Side-chain swaps in a nanobody designed against a DUF3768 domain-containing protein

The target was a DUF3768 domain-containing protein, with this sequence: MSQSSPNAMSQAERIARVAELNDALRRSIHSPGRNQIVMTAGVAALIGDVALFRGFRRRAEIIRIVRDYDSFTPDNDPVGEHDFGRFEFEDAILYWKIDYYDLELAYGSADAAKPEVTTRVLTILLADEY

The starting nanobody, numbered sequentially along its chain, was: EVQLVESGGGLVQTGDSLRLSCAASGSISPLSSMAWFRQAPGKQRELVARVRSNGSTTYADFAKVRFTISRDTAKQTVYLQMSSLRPEDTAVYYCAVFDGAHTYWGQGTQVTVSS

Co-folded model of the target and the binder:
């Protein structure tokens, strides 16, 4: 006779696991493994030439803000996945977001709570690019 | 200011289907998520389903077999197709749109499922 699954996650546990994996990607932003960190062309233009001190500093500060982001509230993240955030940098509004794909980056992930079937892509972008 | 208009609620019998719709007036970010929440009397508001800007979805356990969320980005509209409705699905259903800074909520639409 079949047995119940001993490891079935509740909805709340699944959401918390997704948030944990998303936080982990941001906190290890310099070592994403097989996940990806992407800056849009607009963000690259804002940063400028990273061989120059100003470009180097701007990139480092944007990365630091995203790495250390912890401003989730029920009002701005009502699901609690920690997958999307807004921040200011100099006179610009930026976003970061995490999207969940399969390992081949062809389709959405079958289960974002399972890193073994998921490639996370964190994108940093300007608010006005959309 | 973004305003959300829900429609499609009503009184139905156990086993029936309903399709809820929610259209946003005003511009929403194309990066926004759209979602349905519900609140039964005396209970806390709970997620039913969410669809992200890339089309990926999250469903509550009670919803993942019987309900389907979808969005029409061009119309800024989110849908909830509900099937095999049960009396415990009776609640006010709220549309939500959120972009990481704010969540906008609709006024809610009542769904009542009689036995």
């Amino acid at each position: 006779m079949s047995q119940s699954s001993p490891n079935a996650m509740s909805q709340a546990e699944r959401i918390a696991r997704v948030a944990e994996l998303n936080d982990a990607l941001r906190r290890s932003i310099h070592s994403p493994g097989r996940n990806q960190i992407v800056m849009t062309a607009g963000v690259a233009a804002l940063i400028g030439d990273v061989a120059l001190f100003r470009g180097f500093r701007r990139r480092a500060e944007i990365i630091r803000i995203v790495r250390d982001y912890d401003s989730f509230t029920p009002d701005n993240d009502p699901v609690g996945e920690h997958d999307f955030g807004r921040f200011e940098f100099e006179d610009a509004i930026l976003y970061w977001k995490i999207d969940y794909y399969d390992l081949e980056l062809a389709y959405g992930s079958a289960d974002a709570a399972k890193p073994e079937v998921t490639t996370r892509v964190l994108t940093i972008l300007l608010a006005d690019e959309y | 200011e973004v305003q959300l208009v829900e429609s499609g609620g009503g009184l139905v019998q156990t086993g029936d289907s309903l399709r809820l719709s929610c259209a946003a007036s005003g511009s929403i970010s194309p990066l926004s998520s759209m979602a349905w929440f519900r609140q039964a009397p005396g209970k806390q508001r709970e997620l039913v389903a969410r669809v992200r800007s890339n089309g990926s979805t999250t469903y509550a356990d009670f919803a993942k077999v019987r309900f389907t969320i979808s969005r029409d980005t061009a119309k800024q509209t989110v849908y909830l197709q509900m099937s095999s409705l049960r009396p415990e699905d009776t609640a006010v259903y709220y549309c939500a749109v959120f972009d990481g800074a704010h969540t906008y909520w609709g006024q809610g639409t009542q769904v009542t499922v009689s036995s």

Every structure and binding effect described here was predicted by computation, not measured.

Trial 1. Carrying Arg50→Gly in CDR2, the binder was predicted to attach far less firmly. The arginine had formed salt bridges with the target's Glu81 and Asp83, and without it no reliable complex could be modelled. Glycine offers neither charge nor reach, so the swap probably removed an anchor on this acidic patch. The starting design remained the parent sequence.

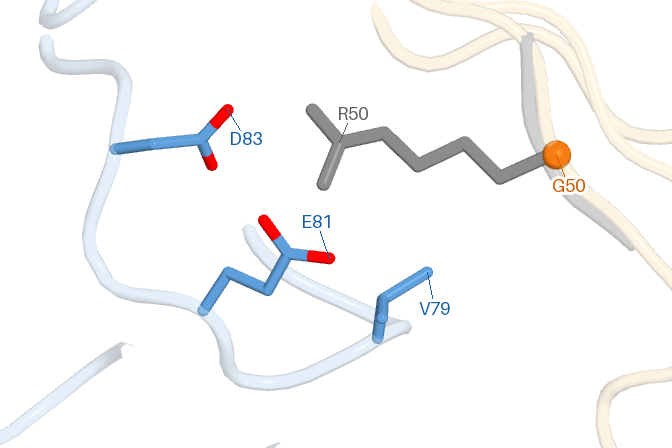
Arg50→Gly laid onto the parent's pose near Val79, Glu81 and Asp83, with the old side chain gray, the new one orange and target residues blue. Only one of the repeated predictions is pictured each time, with dashes for its possible hydrogen bonds; the text goes by what most predictions agree on, which may be fewer bonds.

Trial 2. For Ala101→Met in CDR3, the predicted binding outlook was negative. Alanine had only grazed the target's Asp75, Asn76 and Arg86, whereas methionine packed against Arg86 and Tyr95. Elsewhere, the binder's Phe37 lost contact with target Pro78. A long, flexible side chain may have cost more than its packing repaid, and the swap was dropped.

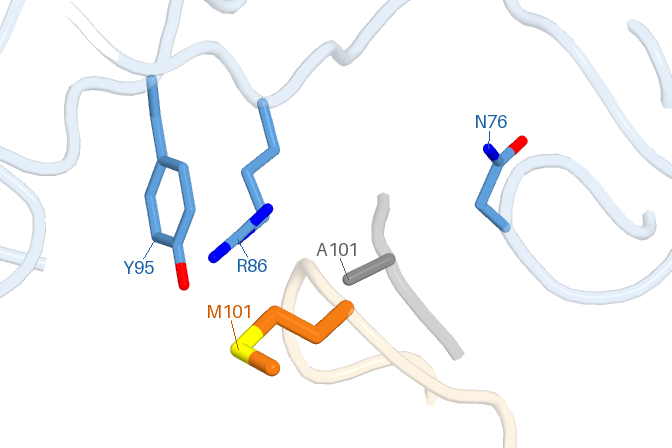
Ala101→Met beside the target's Asn76, Arg86 and Tyr95.

Trial 3. Binding-wise, the CDR3 variant Thr103→Glu was predicted to be essentially unchanged. Glutamate kept threonine's packing on target Pro78 but lost its hydrogen bonds to the backbone of Asp75. The pose shifted, and the binder's Ser29 and Leu31 gained hydrogen bonds to target Tyr130, perhaps in compensation. The parent sequence was retained.

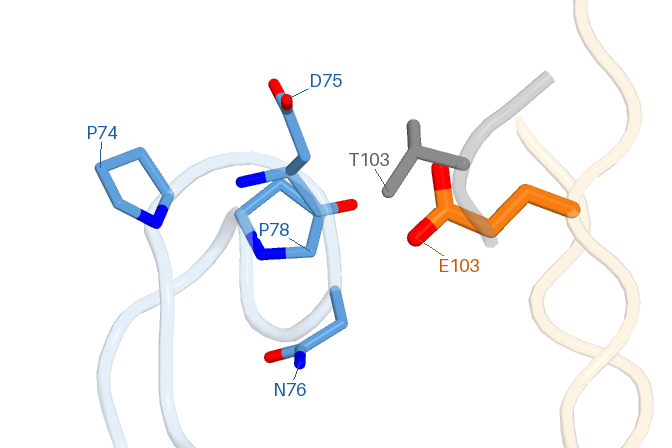
Thr103→Glu beside the target's Asp75, Asn76 and Pro78.

Trial 4. Asp99→Tyr, also in CDR3, left predicted binding about where it was. Aspartate had lain at the fringe of the target's Phe84 and Tyr95, while the new ring rested on Tyr130. The binder's Asn54 gained contacts, but its Pro30 and Leu31 lost some. The exchange appeared to be even, and the swap was not kept.

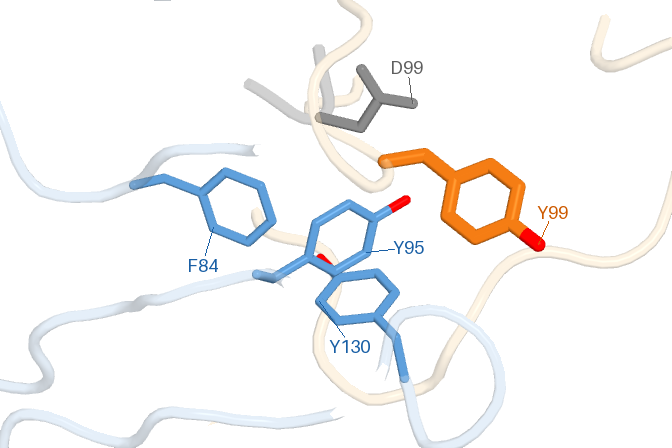
Asp99→Tyr beside the target's Phe84, Tyr95 and Tyr130.

Trial 5. With Ala101→Pro, the binder was expected to hold the target more firmly. Proline packed against the target's Arg86 and Tyr95, as methionine had, and also against Phe84. Its compact ring probably fitted this surface while stiffening CDR3. In CDR1, Ser29 and Leu31 gained hydrogen bonds to target Tyr130, although that had also happened without net benefit in trial 3. This variant became the parent sequence.

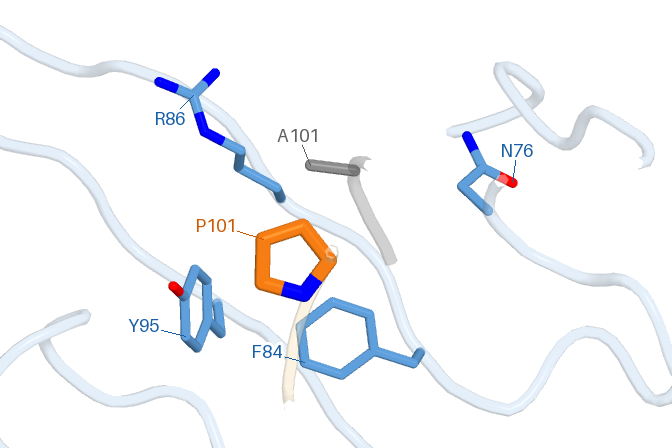
Ala101→Pro beside the target's Phe84, Arg86 and Tyr95.

Trial 6. The computed outlook for Ser32→Thr/Gly100→Arg was strongly negative. Binder position 32, in CDR1, only brushed target Tyr130 with either side chain. In CDR3, arginine gained a salt bridge to target Asp83 and packed on Phe84 and Tyr130, but glycine's backbone hydrogen bond to Tyr130 disappeared. The binder's Pro101 also lost Phe84 and Tyr95. Crowding was a plausible cause, though the swaps were not separated, and both were discarded.

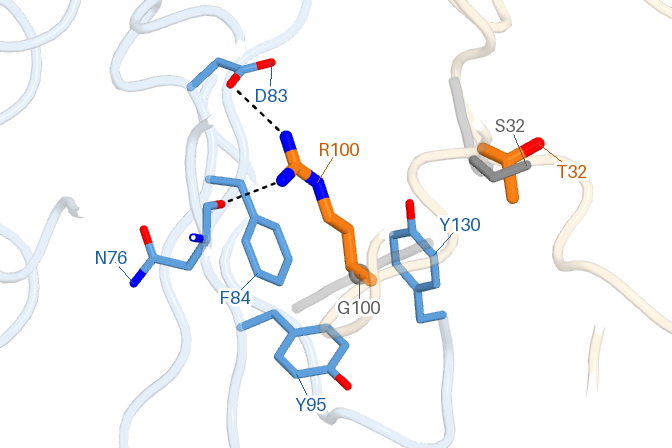
Ser32→Thr/Gly100→Arg near the target's Asp83, Phe84, Tyr95 and Tyr130.

Trial 7. In predicted binding, the CDR1 variant Ser29→Leu was severely impaired. Serine had both packed on target Tyr130 and hydrogen-bonded to its backbone, whereas leucine could only pack. Tyr130 ends the target sequence, and a small hydroxyl side chain seemed better suited to its polar backbone. Serine stayed.

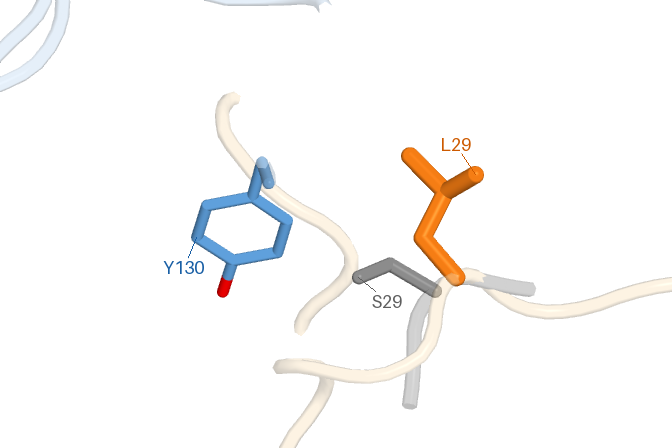
Ser29→Leu beside the target's Tyr130.

Trial 8. Leu31→Thr, in the same loop, weakened binding in the model. Threonine still touched target Tyr130, but leucine's backbone hydrogen bond to it was gone, as was the bond from binder Ser29. The shorter, branched side chain may have seated CDR1 less well, and it was not adopted.

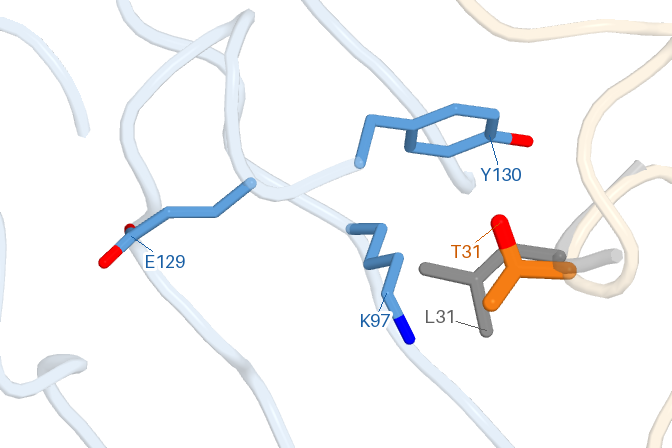
Leu31→Thr near the target's Lys97, Glu129 and Tyr130.

Trial 9. Carrying Arg52→Tyr in CDR2, the binder was predicted to attach more firmly. Arginine had formed a salt bridge with target Glu81 and packed on target Tyr100. Tyrosine hydrogen-bonded to Glu81 and packed on both residues. A polar ring apparently served better here than a positive charge, even though the binder's Leu47, Thr58 and Thr103 lost contacts. The variant became the parent sequence.

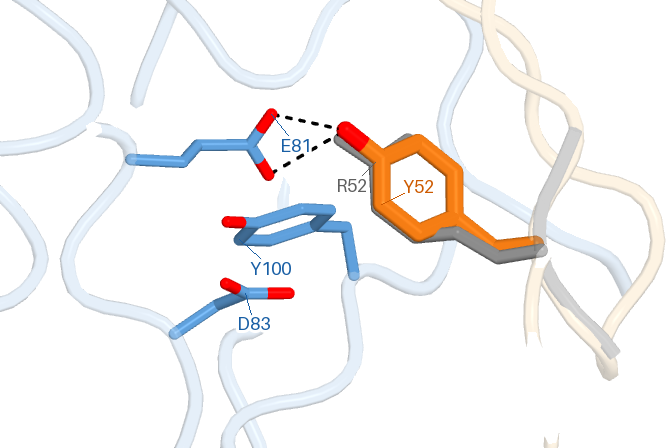
Arg52→Tyr beside the target's Glu81, Asp83 and Tyr100.

Trial 10. For Tyr52→His, the modelled outlook was neutral. Histidine preserved the hydrogen bond to target Glu81 and the packing on target Tyr100, while binder Arg50 took over the packing on Glu81. Either polar ring seemed able to do the job, and tyrosine was retained.

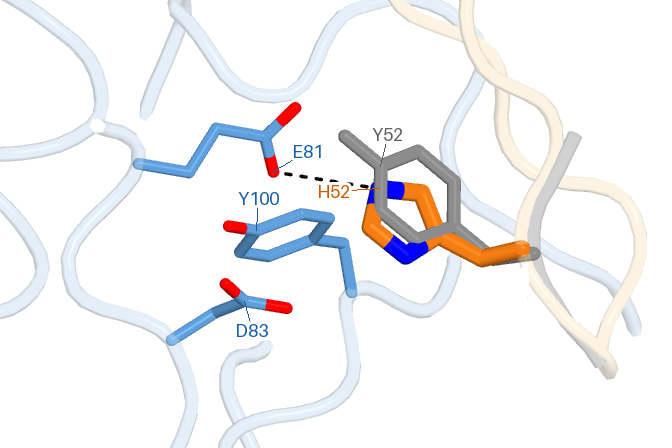
Tyr52→His beside the target's Glu81, Asp83 and Tyr100.

Trial 11. The CDR2 variant Tyr52→Ile/Asn54→Phe was predicted to be greatly impaired, and it yielded no dependable pose. In the parent sequence, Tyr52 had hydrogen-bonded to target Glu81, while Asn54 had bonded to the backbone of target Tyr100 and packed on target Tyr101. Neither new side chain could form such bonds. That may explain the loss, but the blame could not be divided, and neither swap was kept.

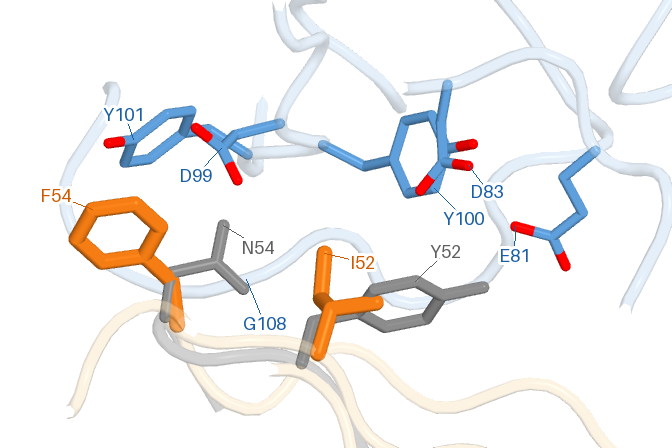
Tyr52→Ile/Asn54→Phe near the target's Glu81, Asp83, Tyr100 and Tyr101.

Trial 12. Gly100→Leu sharply reduced predicted binding. Leucine kept the backbone hydrogen bond to target Tyr130, added one to Tyr95, and packed on both and on Phe84. Yet the binder's Pro101 lost Phe84, as it had in trial 6. Despite the richer contacts, this position seemed to need glycine's small size or backbone freedom, and glycine remained.

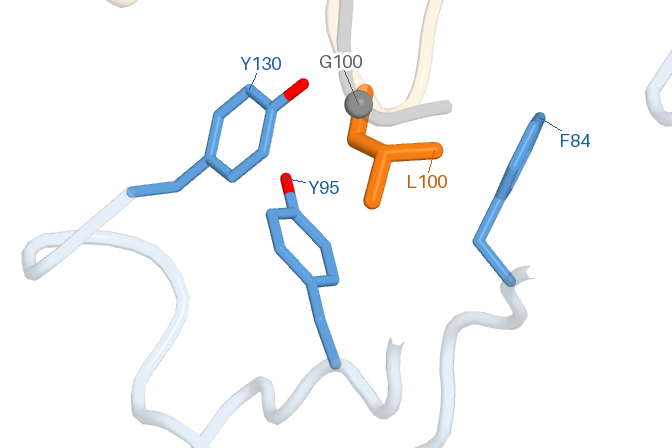
Gly100→Leu beside the target's Phe84, Tyr95 and Tyr130.

Trial 13. With Ser56→Arg in CDR2, the binder was expected to hold less firmly. Serine had rested on target Gly108, whereas arginine reached the target's Tyr100 and Ala112 but found no charged partner. An unpaired charge may have been costly, though the contacts did not settle the matter. The swap was dropped.

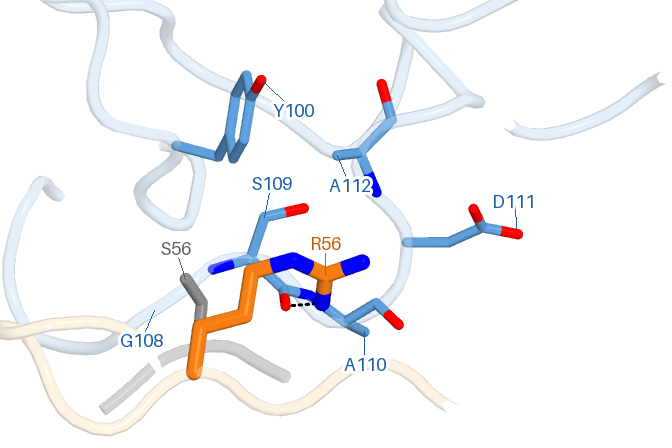
Ser56→Arg near the target's Tyr100 and its loop from Gly108 to Ala112.

Trial 14. The predicted outlook for Tyr52→Trp was strongly negative. Tryptophan still packed on the target's Glu81 and Tyr100, but its hydrogen bond went to Asp83 instead of Glu81. In the binder's framework, Ala60 lost target Gln11 and Trp105 lost target Pro78. The larger ring may have pushed the binder out of position, so tyrosine stayed.

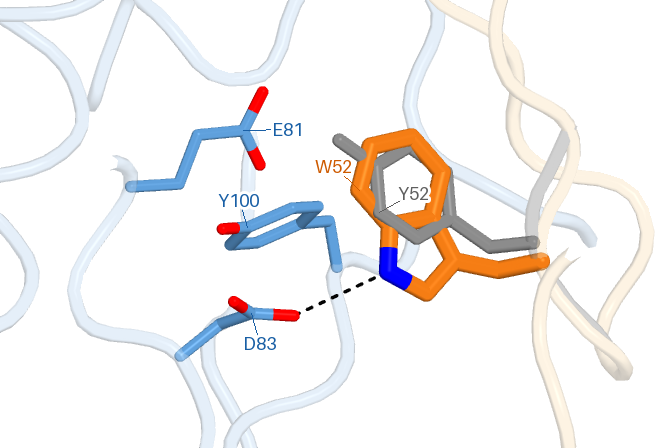
Tyr52→Trp beside the target's Glu81, Asp83 and Tyr100.

Trial 15. Binding-wise, the CDR2 variant Thr58→Glu was computed to be about the same. Threonine had no lasting target contact in the parent sequence, and glutamate formed a salt bridge with target Arg14. Exposed salt bridges often barely repay the cost of shedding water, which may have been the case here. The swap was not carried forward.

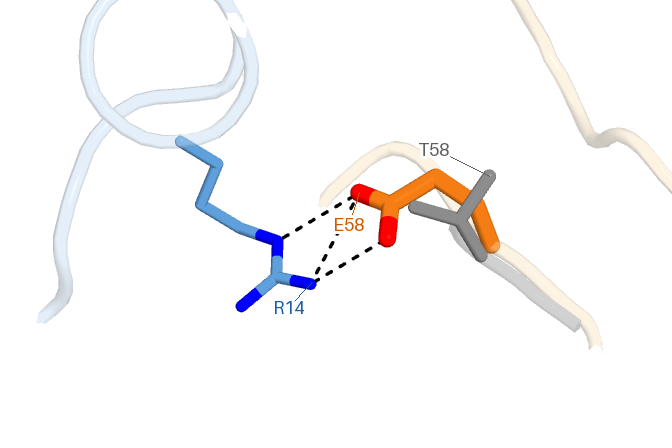
Thr58→Glu beside the target's Arg14.

Trial 16. Thr58→Leu hardly moved predicted binding. Where threonine had stood clear, leucine only skimmed the target's Arg14, Ile15, Val18 and Glu81. With both charged and hydrophobic replacements tolerated, the position appeared peripheral, and threonine was kept.

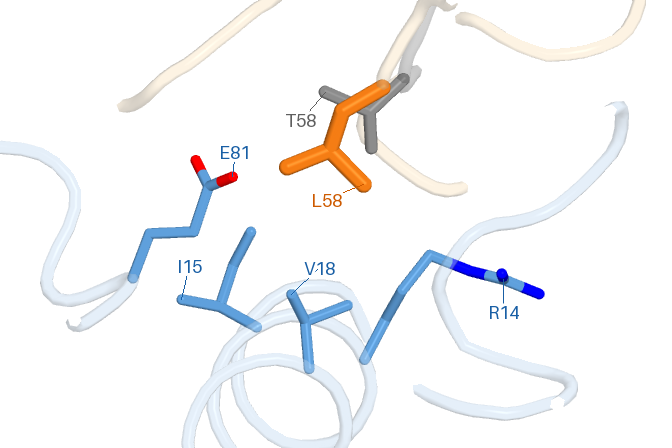
Thr58→Leu near the target's Arg14, Ile15, Val18 and Glu81.

Trial 17. Carrying Ser56→Tyr/Phe98→Gln, the binder was predicted to attach more firmly. Tyr56 gave up serine's contact with target Gly108, spread across the target's Tyr100, Ser109, Asp111 and Ala112, and hydrogen-bonded to the Ala112 backbone. In CDR3, Gln98 traded phenylalanine's packing on target Pro78 and Val79 for a hydrogen bond to the Asn76 backbone. The binder's Phe37 and Leu47 now packed on Pro78 and Val79, and its Ser53 bonded to target Lys97. Neither swap could be credited alone, and both entered the parent sequence.

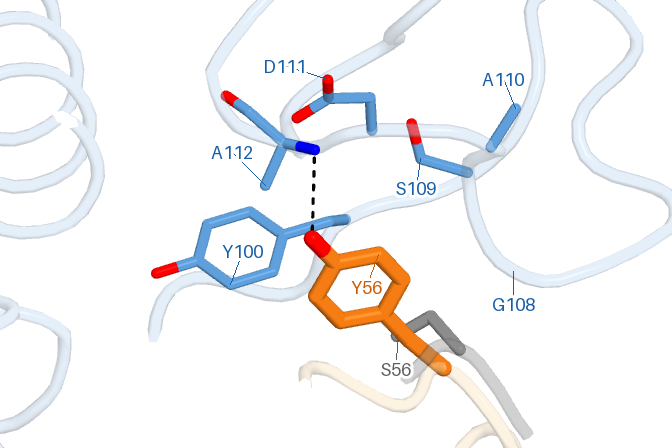
Ser56→Tyr near the target's Tyr100, Ser109, Asp111 and Ala112.

Trial 18. For Asp99→Phe, the predicted outlook was strongly negative, and no trustworthy complex emerged. Aspartate had made only glancing contact with target Tyr130, so its contacts did not explain the loss. Tyrosine had been tolerated here in an earlier parent, which suggested that either the missing hydroxyl or the intervening swaps mattered. Aspartate was retained.

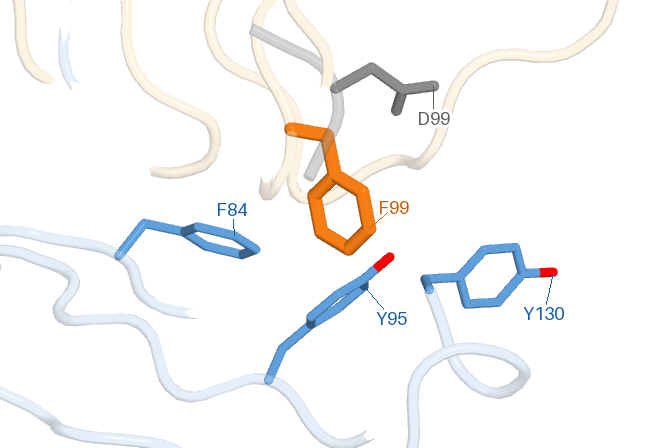
Asp99→Phe near the target's Phe84, Tyr95 and Tyr130.

The best design came from trial 17 and carried Arg52→Tyr/Ser56→Tyr/Phe98→Gln/Ala101→Pro. It had a confidently modelled interface and was predicted to bind far better than the starting nanobody. Its sequence was: EVQLVESGGGLVQTGDSLRLSCAASGSISPLSSMAWFRQAPGKQRELVARVYSNGYTTYADFAKVRFTISRDTAKQTVYLQMSSLRPEDTAVYYCAVQDGPHTYWGQGTQVTVSS

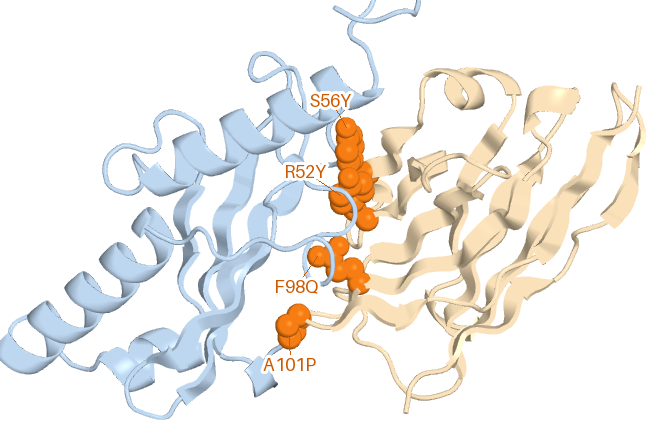
The final complex, with the target pale blue, the binder pale orange and side chains differing from the start as orange spheres.

In CDR2, the predictions favored Arg50 against the target's acidic Glu81 and Asp83, and a modestly sized polar ring, tyrosine or histidine, at binder position 52 between target Glu81 and Tyr100. Binder Asn54 supplied a backbone-directed hydrogen bond nearby. Tyr56 against the target loop ending at Ala112 was favored together with Gln98 against target Asn76.

Around the target's Phe84, Tyr95 and Tyr130, the predictions favored a close fit over added bulk: Gly100 and a compact Pro101 in CDR3, with Ser29 and Leu31 in CDR1 holding Tyr130. The binder's hydrophobic Phe37, Leu47 and Trp105 covered target Pro78 and Val79, while binder positions 58 and 103 tolerated the swaps tried.

The predictions argued against removing the binder's Arg50 or adding a large side chain at its position 100. They also disfavored leucine at 29, threonine at 31, tryptophan at 52, arginine at 56, methionine at 101 and, in the final design, phenylalanine at 99. New contacts offered little when they displaced those already holding the target.